Target: a PaaI family thioesterase from Alphaproteobacteria.

Target sequence: MTLTIEGLKADGWRELRSSGFTSAIGQVLFRTDRGGLEAGFIAPEGIGNDNAEGDMVHGGALMTFADIVLGFAASKAAQIAYCVTVQMNYQFAGSARIGQFVSCKAEVVRQTRSLVFMRGLIRVGDQDIGAVDALFKPIRSQ

Starting minibinder: MSSFSDEEQRFTMAATAIRVIAEYERAKSSGGSSILDYLDEEDIDELEELLEELSEEAGVDFIYELEEALS

None of these binders has been made or tested, so every structure and outcome is computed rather than measured.

## Variant 1

Q: The binder's loop residue Ser3 grazes target Arg119 and Leu121, and Thr12 in helix 1 rests on target Asp133. How does binding shift, if at all, with methionine in place of Ser3 and arginine in place of Thr12?

A: Predicted binding shifts upward, and this becomes the incumbent, the design that later edits start from. Met3 lies across target Arg119, Gly120 and Leu121, while Arg12 forms a salt bridge with Asp133, though binder Phe4 leaves Arg119. Either added packing or charge pairing could explain the gain.

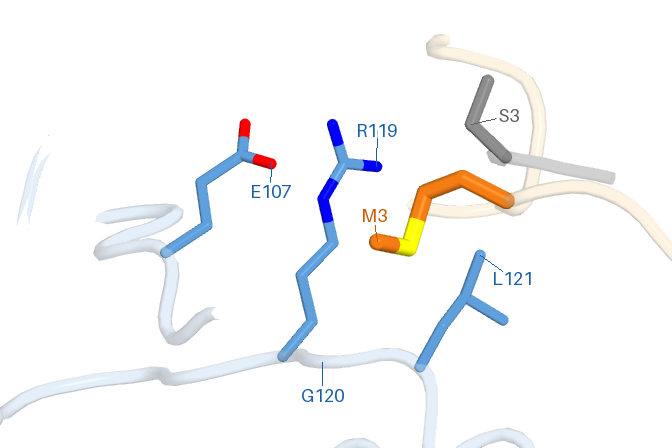
Methionine in place of Ser3 near Arg119, Gly120 and Leu121, with the old side chain gray, the new one orange and target residues blue. The close-ups each come from a single predicted structure, whose polar contacts are dashed; the description keeps to bonds found in a majority of the models.

## Variant 2

Q: Binder Arg12 pairs with target Asp133, and loop residue Tyr38 touches target Val84 and Ile139, its backbone hydrogen-bonding to Lys137. Do valine in place of Arg12 and tryptophan in place of Tyr38 reduce affinity?

A: Yes, predicted affinity decreases. Val12 merely rests against Asp133, while Trp38 keeps tyrosine's contacts. The larger ring may fit less comfortably, but this variant alone cannot separate the edits.

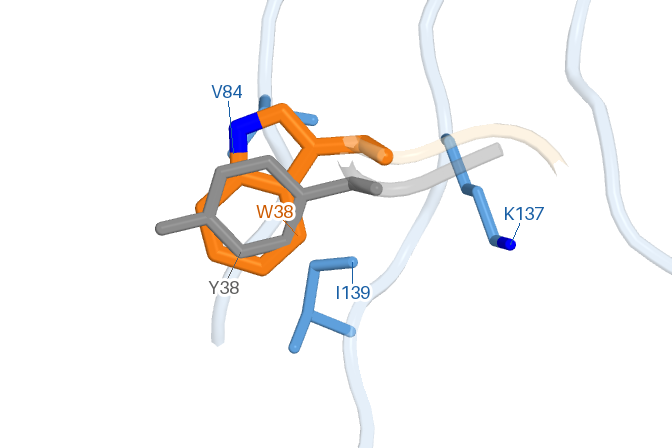
Tryptophan in place of Tyr38, beside target Val84, Lys137 and Ile139.

## Variant 3

Q: In helix 1, Arg12 bridges to target Asp133 and Arg19 brushes target Gln87. How do asparagine in place of Arg12 and leucine in place of Arg19 alter the interaction?

A: The modelled interaction is diminished. Asn12 hydrogen-bonds to Asp133, and Leu19 stays at the fringe of Gln87. Both edits remove positive charge, but the contacts do not show which matters.

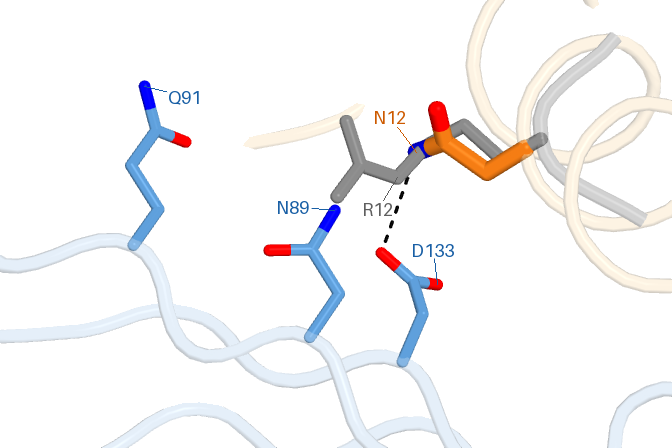
Asparagine in place of Arg12, near target Asn89, Gln91 and Asp133.

## Variant 4

Q: Asp43 in helix 2 hydrogen-bonds to target Ser114 and pairs with Lys137, while binder Arg12 pairs with target Asp133. Do glutamine in place of Arg12 and leucine in place of Asp43 hurt or help?

A: They hurt predicted binding badly. Gln12 hydrogen-bonds to Asp133. Leu43 touches target Leu115 and Lys137 but cannot replace aspartate's polar bonds, and binder Leu39 loses target Val86. Stranding Ser114 and Lys137 beside a hydrocarbon side chain is a likely cost.

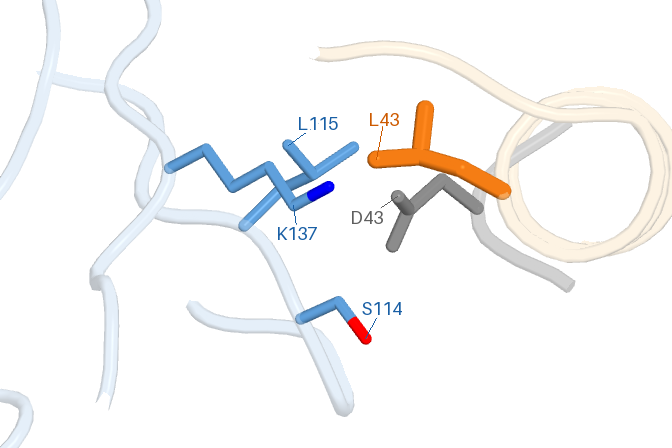
Leucine in place of Asp43, among target Ser114, Leu115 and Lys137.

## Variant 5

Q: Glu53 and Glu57 in helix 2 both form salt bridges with target Arg110. With threonine in place of Glu53 and aspartate in place of Glu57, do we lose affinity?

A: Yes, computed affinity falls. Thr53 hardly reaches Arg110, and Asp57 has no lasting target contact. Aspartate keeps the charge, so glutamate's extra length probably matters too.

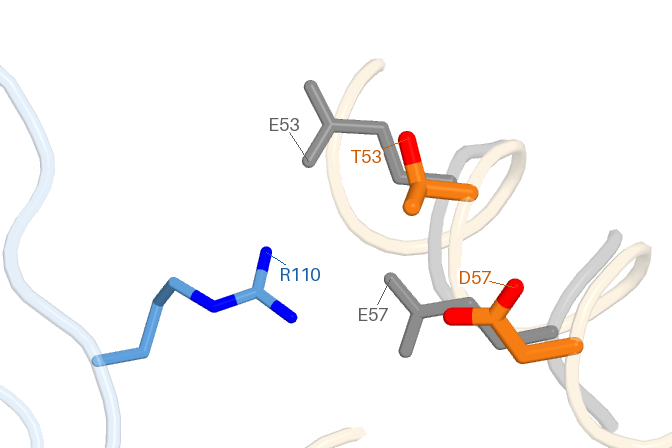
Threonine in place of Glu53 and aspartate in place of Glu57, near target Arg110.

## Variant 6

Q: Binder Met1 rests on target Ala93, and Tyr38 on target Val84 and Ile139. Do glutamate in place of Met1 and phenylalanine in place of Tyr38 improve binding, or are they a liability?

A: Neither; the prediction is about neutral, and the incumbent stays. Glu1 only skims target Leu121. Phe38 sits on Val84 and Val86 and keeps the backbone bond to Lys137, suggesting that tyrosine's hydroxyl is dispensable.

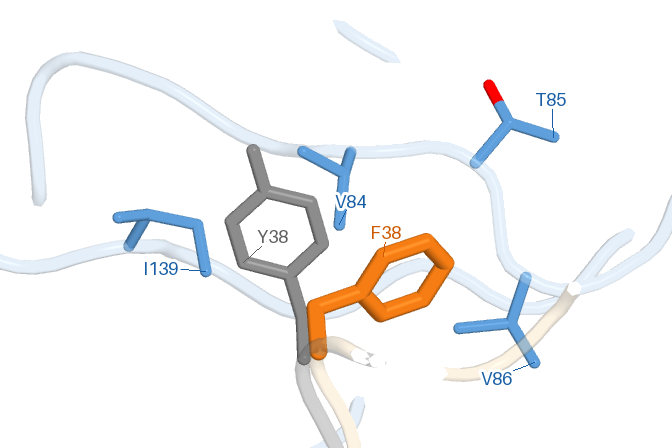
Phenylalanine in place of Tyr38, near target Val84, Val86 and Ile139.

## Variant 7

Q: Leu47 in helix 2 nestles against target Leu115 and Phe117, and binder Met1 touches target Ala93. How does binding shift with alanine in place of Met1 and glutamate in place of Leu47?

A: Predicted binding shifts sharply downward. Ala1 makes only glancing contact. Glu47 keeps Leu115 but loses Phe117, as does binder Leu50, and binder Val20 leaves target Val86. Placing a charge on this hydrophobic patch is the likely cause.

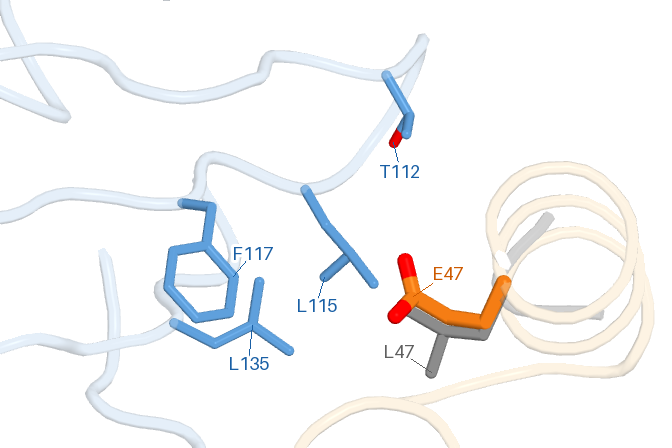
Glutamate in place of Leu47, facing target Leu115, Phe117 and Leu135.

## Variant 8

Q: Binder Leu47 covers target Leu115 and Phe117, and Glu53 pairs with target Arg110. Do methionine in place of Leu47 and arginine in place of Glu53 reduce affinity?

A: Yes, modelled affinity decreases. Met47 holds only Leu115, and Arg53 brings positive charge close to Arg110. Poorer packing and repulsion may both contribute.

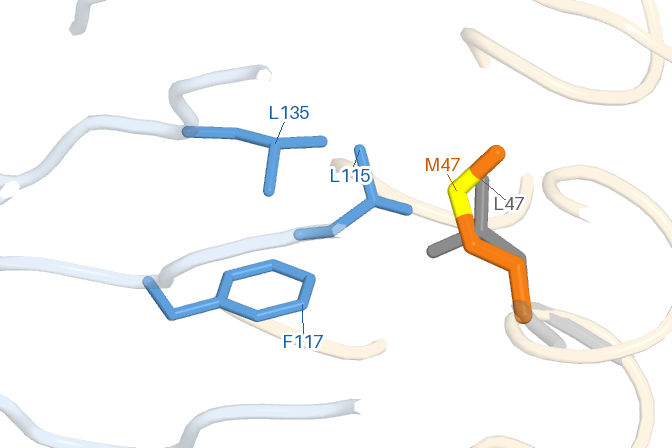
Methionine in place of Leu47, beside target Leu115, Phe117 and Leu135.

## Variant 9

Q: Leu50 in helix 2 lies against target Arg110 and Phe117, and binder Arg12 bridges to target Asp133. How do serine in place of Arg12 and isoleucine in place of Leu50 alter the interaction?

A: The predicted interaction is diminished. Ser12 touches target Arg119 instead of Asp133. Ile50 keeps Phe117 but trades Arg110 for Thr112, and binder Glu57 loses its salt bridge. New contacts from the binder's N-terminus to target Lys105 and Glu107 apparently do not compensate.

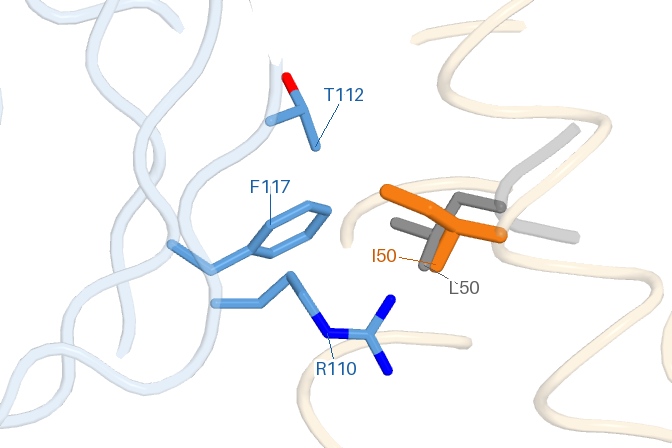
Isoleucine in place of Leu50, near target Arg110, Thr112 and Phe117.

## Variant 10

Q: Binder Met1 touches target Ala93, and Arg19 scarcely meets target Gln87. Do phenylalanine in place of Met1 and tyrosine in place of Arg19 hurt or help?

A: Neither, by the prediction, so the incumbent stands. Phe1 settles on target Glu107, Arg119, Gly120 and Leu121, and Tyr19 on Gln87. Binder Phe4 loses its backbone bond to Arg119, which may offset the added packing.

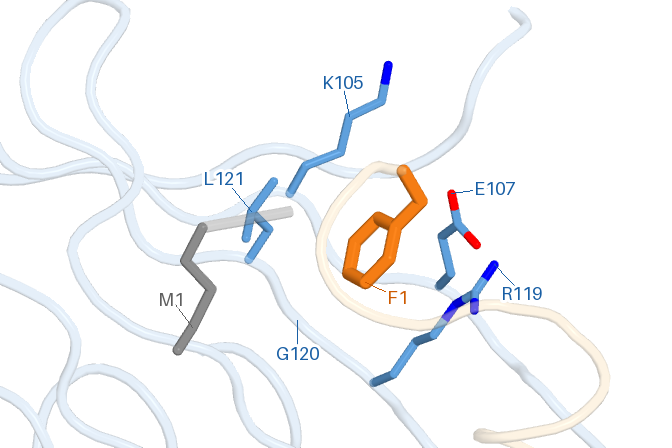
Phenylalanine in place of Met1 near target Glu107, Arg119 and Leu121, with the old binder laid onto the new pose.

## Variant 11

Q: Binder Met1 contacts target Ala93, and Arg12 pairs with target Asp133. With serine in place of Met1 and valine in place of Arg12, do we lose affinity?

A: No, computed affinity is roughly kept, though the incumbent stays. Ser1 grazes target Lys105, and Val12 leans on Asp133. The salt bridge therefore seems optional, which points toward Trp38 as the problem in variant 2.

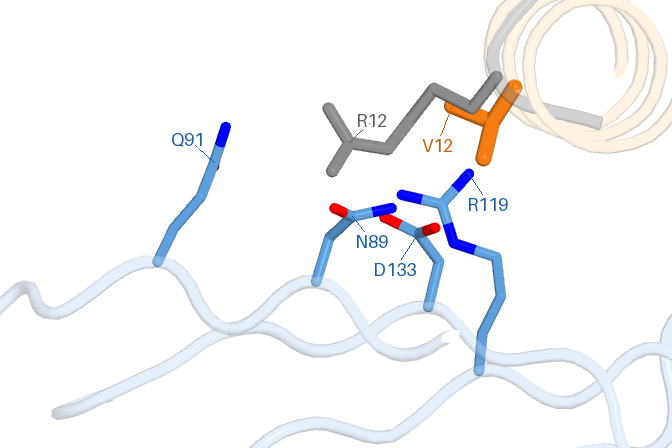
Valine in place of Arg12, near target Gln91, Arg119 and Asp133.

## Variant 12

Q: Glu46 in helix 2 hydrogen-bonds to target Thr112 and Ser114 and pairs with Arg113, while binder Arg19 brushes target Gln87. Do tyrosine in place of Arg19 and histidine in place of Glu46 improve binding, or are they a liability?

A: Neither; predicted binding is about level, and the edits are dropped. Tyr19 rests on Gln87, and His46 hydrogen-bonds to Arg113 and Ser114. This target loop may accept a hydrogen-bonding partner without needing a negative charge.

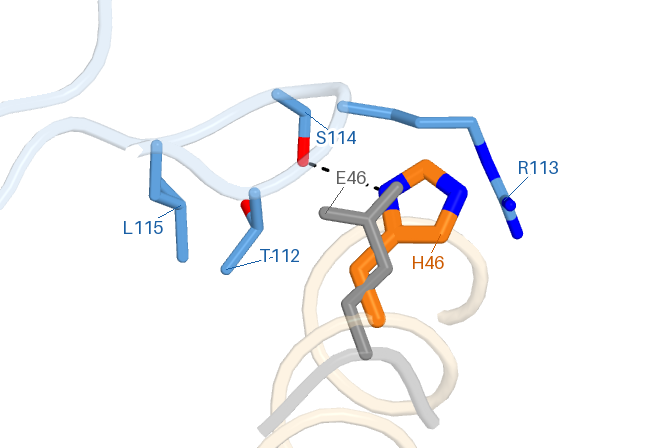
Histidine in place of Glu46, beside target Thr112, Arg113 and Ser114.

## Variant 13

Q: The binder's loop residue Leu36 has no stable target contact, while Glu57 pairs with target Arg110. How does binding shift with valine in place of Leu36 and aspartate in place of Glu57?

A: It shifts downward in the prediction. Neither new residue holds on to the target. As in variant 5, aspartate seems too short for Arg110, although Val36 could also affect the binder's own fold.

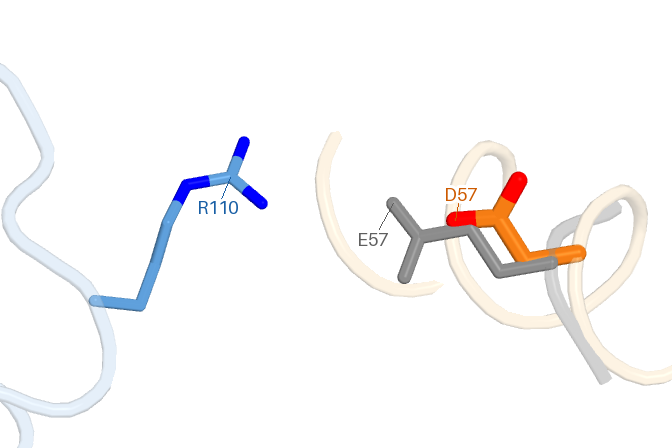
Aspartate in place of Glu57, near target Arg110.

## Variant 14

Q: Binder Met1 touches target Ala93, and loop residue Phe4 lies on target Gln91 and Ala131, its backbone bonded to Arg119. Do phenylalanine in place of Met1 and leucine in place of Phe4 reduce affinity?

A: No, predicted affinity seems steady, and the incumbent remains. Leu4 keeps only the backbone bond, while Phe1 covers Ala93 and Ala131, perhaps standing in for the lost ring.

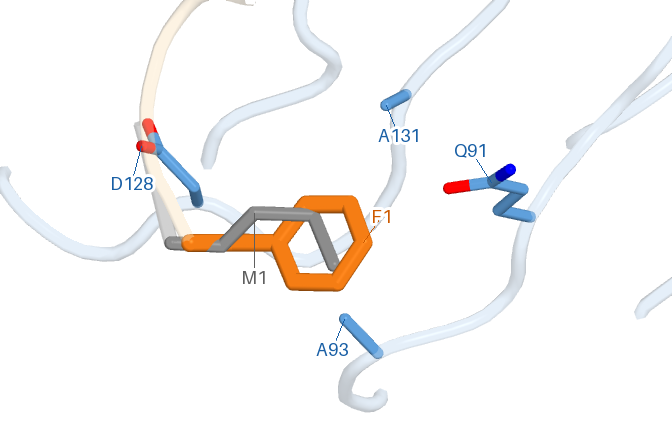
Phenylalanine in place of Met1, near target Gln91, Ala93 and Ala131.

## Variant 15

Q: Binder Phe4 contacts target Gln91, Ala131 and the Arg119 backbone-bonding site, while Glu42 in helix 2 just grazes target Arg113. How do tryptophan in place of Phe4 and aspartate in place of Glu42 alter the interaction?

A: The modelled interaction is enhanced, making this the incumbent. Trp4 spreads over target Arg119, Ala131, Val132 and Asp133, while Asp42 makes no lasting contact. Broader coverage of the strands by the indole ring is the likelier explanation, though neither edit is tried alone.

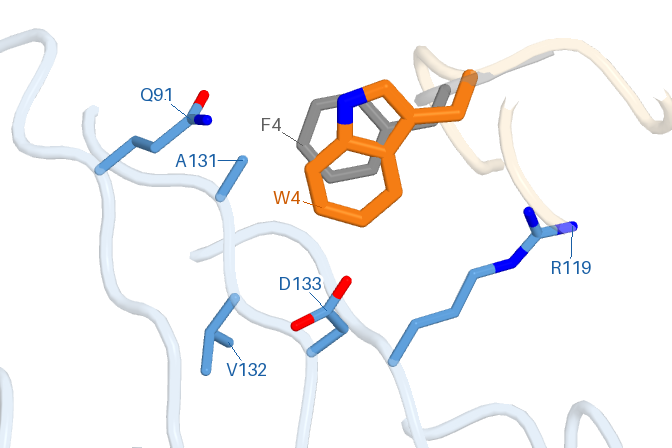
Tryptophan in place of Phe4, by target Arg119, Ala131, Val132 and Asp133.

## Variant 16

Q: Gln9 in helix 1 touches target Val109 and hydrogen-bonds to Arg119, while binder Tyr38 rests on target Val84, its backbone bonded to Lys137. Do asparagine in place of Gln9 and histidine in place of Tyr38 hurt or help?

A: They hurt predicted binding. The shorter Asn9 still touches Arg119 but loses the hydrogen bond and Val109. His38 keeps Val84 without the bond to Lys137. Either loss could be responsible.

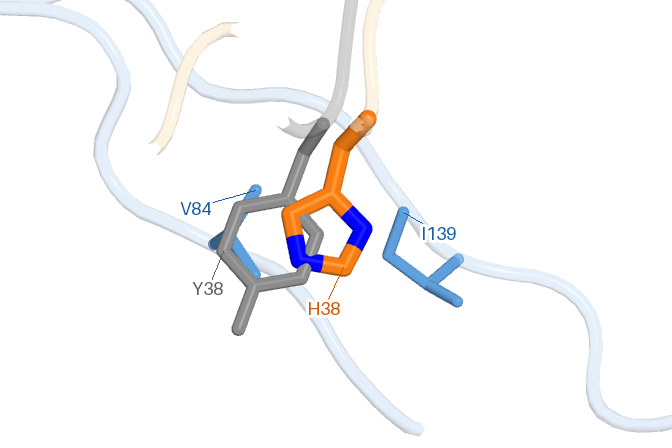
Histidine in place of Tyr38, near target Val84 and Ile139.

## What the predictions favor

Variant 15 is the best overall, carrying Met3, Trp4, Arg12 and Asp42, with stronger predicted binding than the start.

Final sequence: MSMWSDEEQRFRMAATAIRVIAEYERAKSSGGSSILDYLDEDDIDELEELLEELSEEAGVDFIYELEEALS

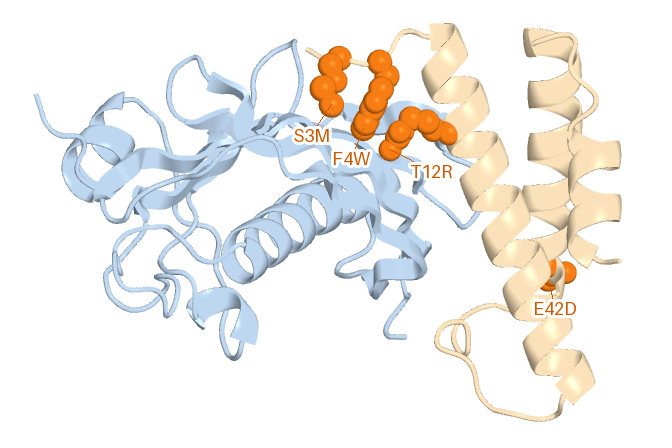
The final complex, with the target pale blue, the binder pale orange and side chains that differ from the start as orange spheres.

The predictions favor a hydrophobic center, with binder Leu47 and Leu50 over the target's Leu115 and Phe117 patch, joined by the unvaried Met13 and Thr16. Around it, they favor Asp43 for target Ser114 and Lys137, long acidic side chains at 53 and 57 for Arg110, and a hydrogen-bonding residue at 46. Tyrosine or phenylalanine at 38 suits target Val84, while Met3, Trp4 and Gln9 suit the strands around Arg119. Position 12 accepts arginine or valine against Asp133, and positions 1 and 19 appear more forgiving.

Since the edits came in pairs, individual blame remains an inference. The clearest things to avoid are charge at 47 and a hydrophobic residue at 43, followed by short or positive side chains facing Arg110, and tryptophan or histidine at 38.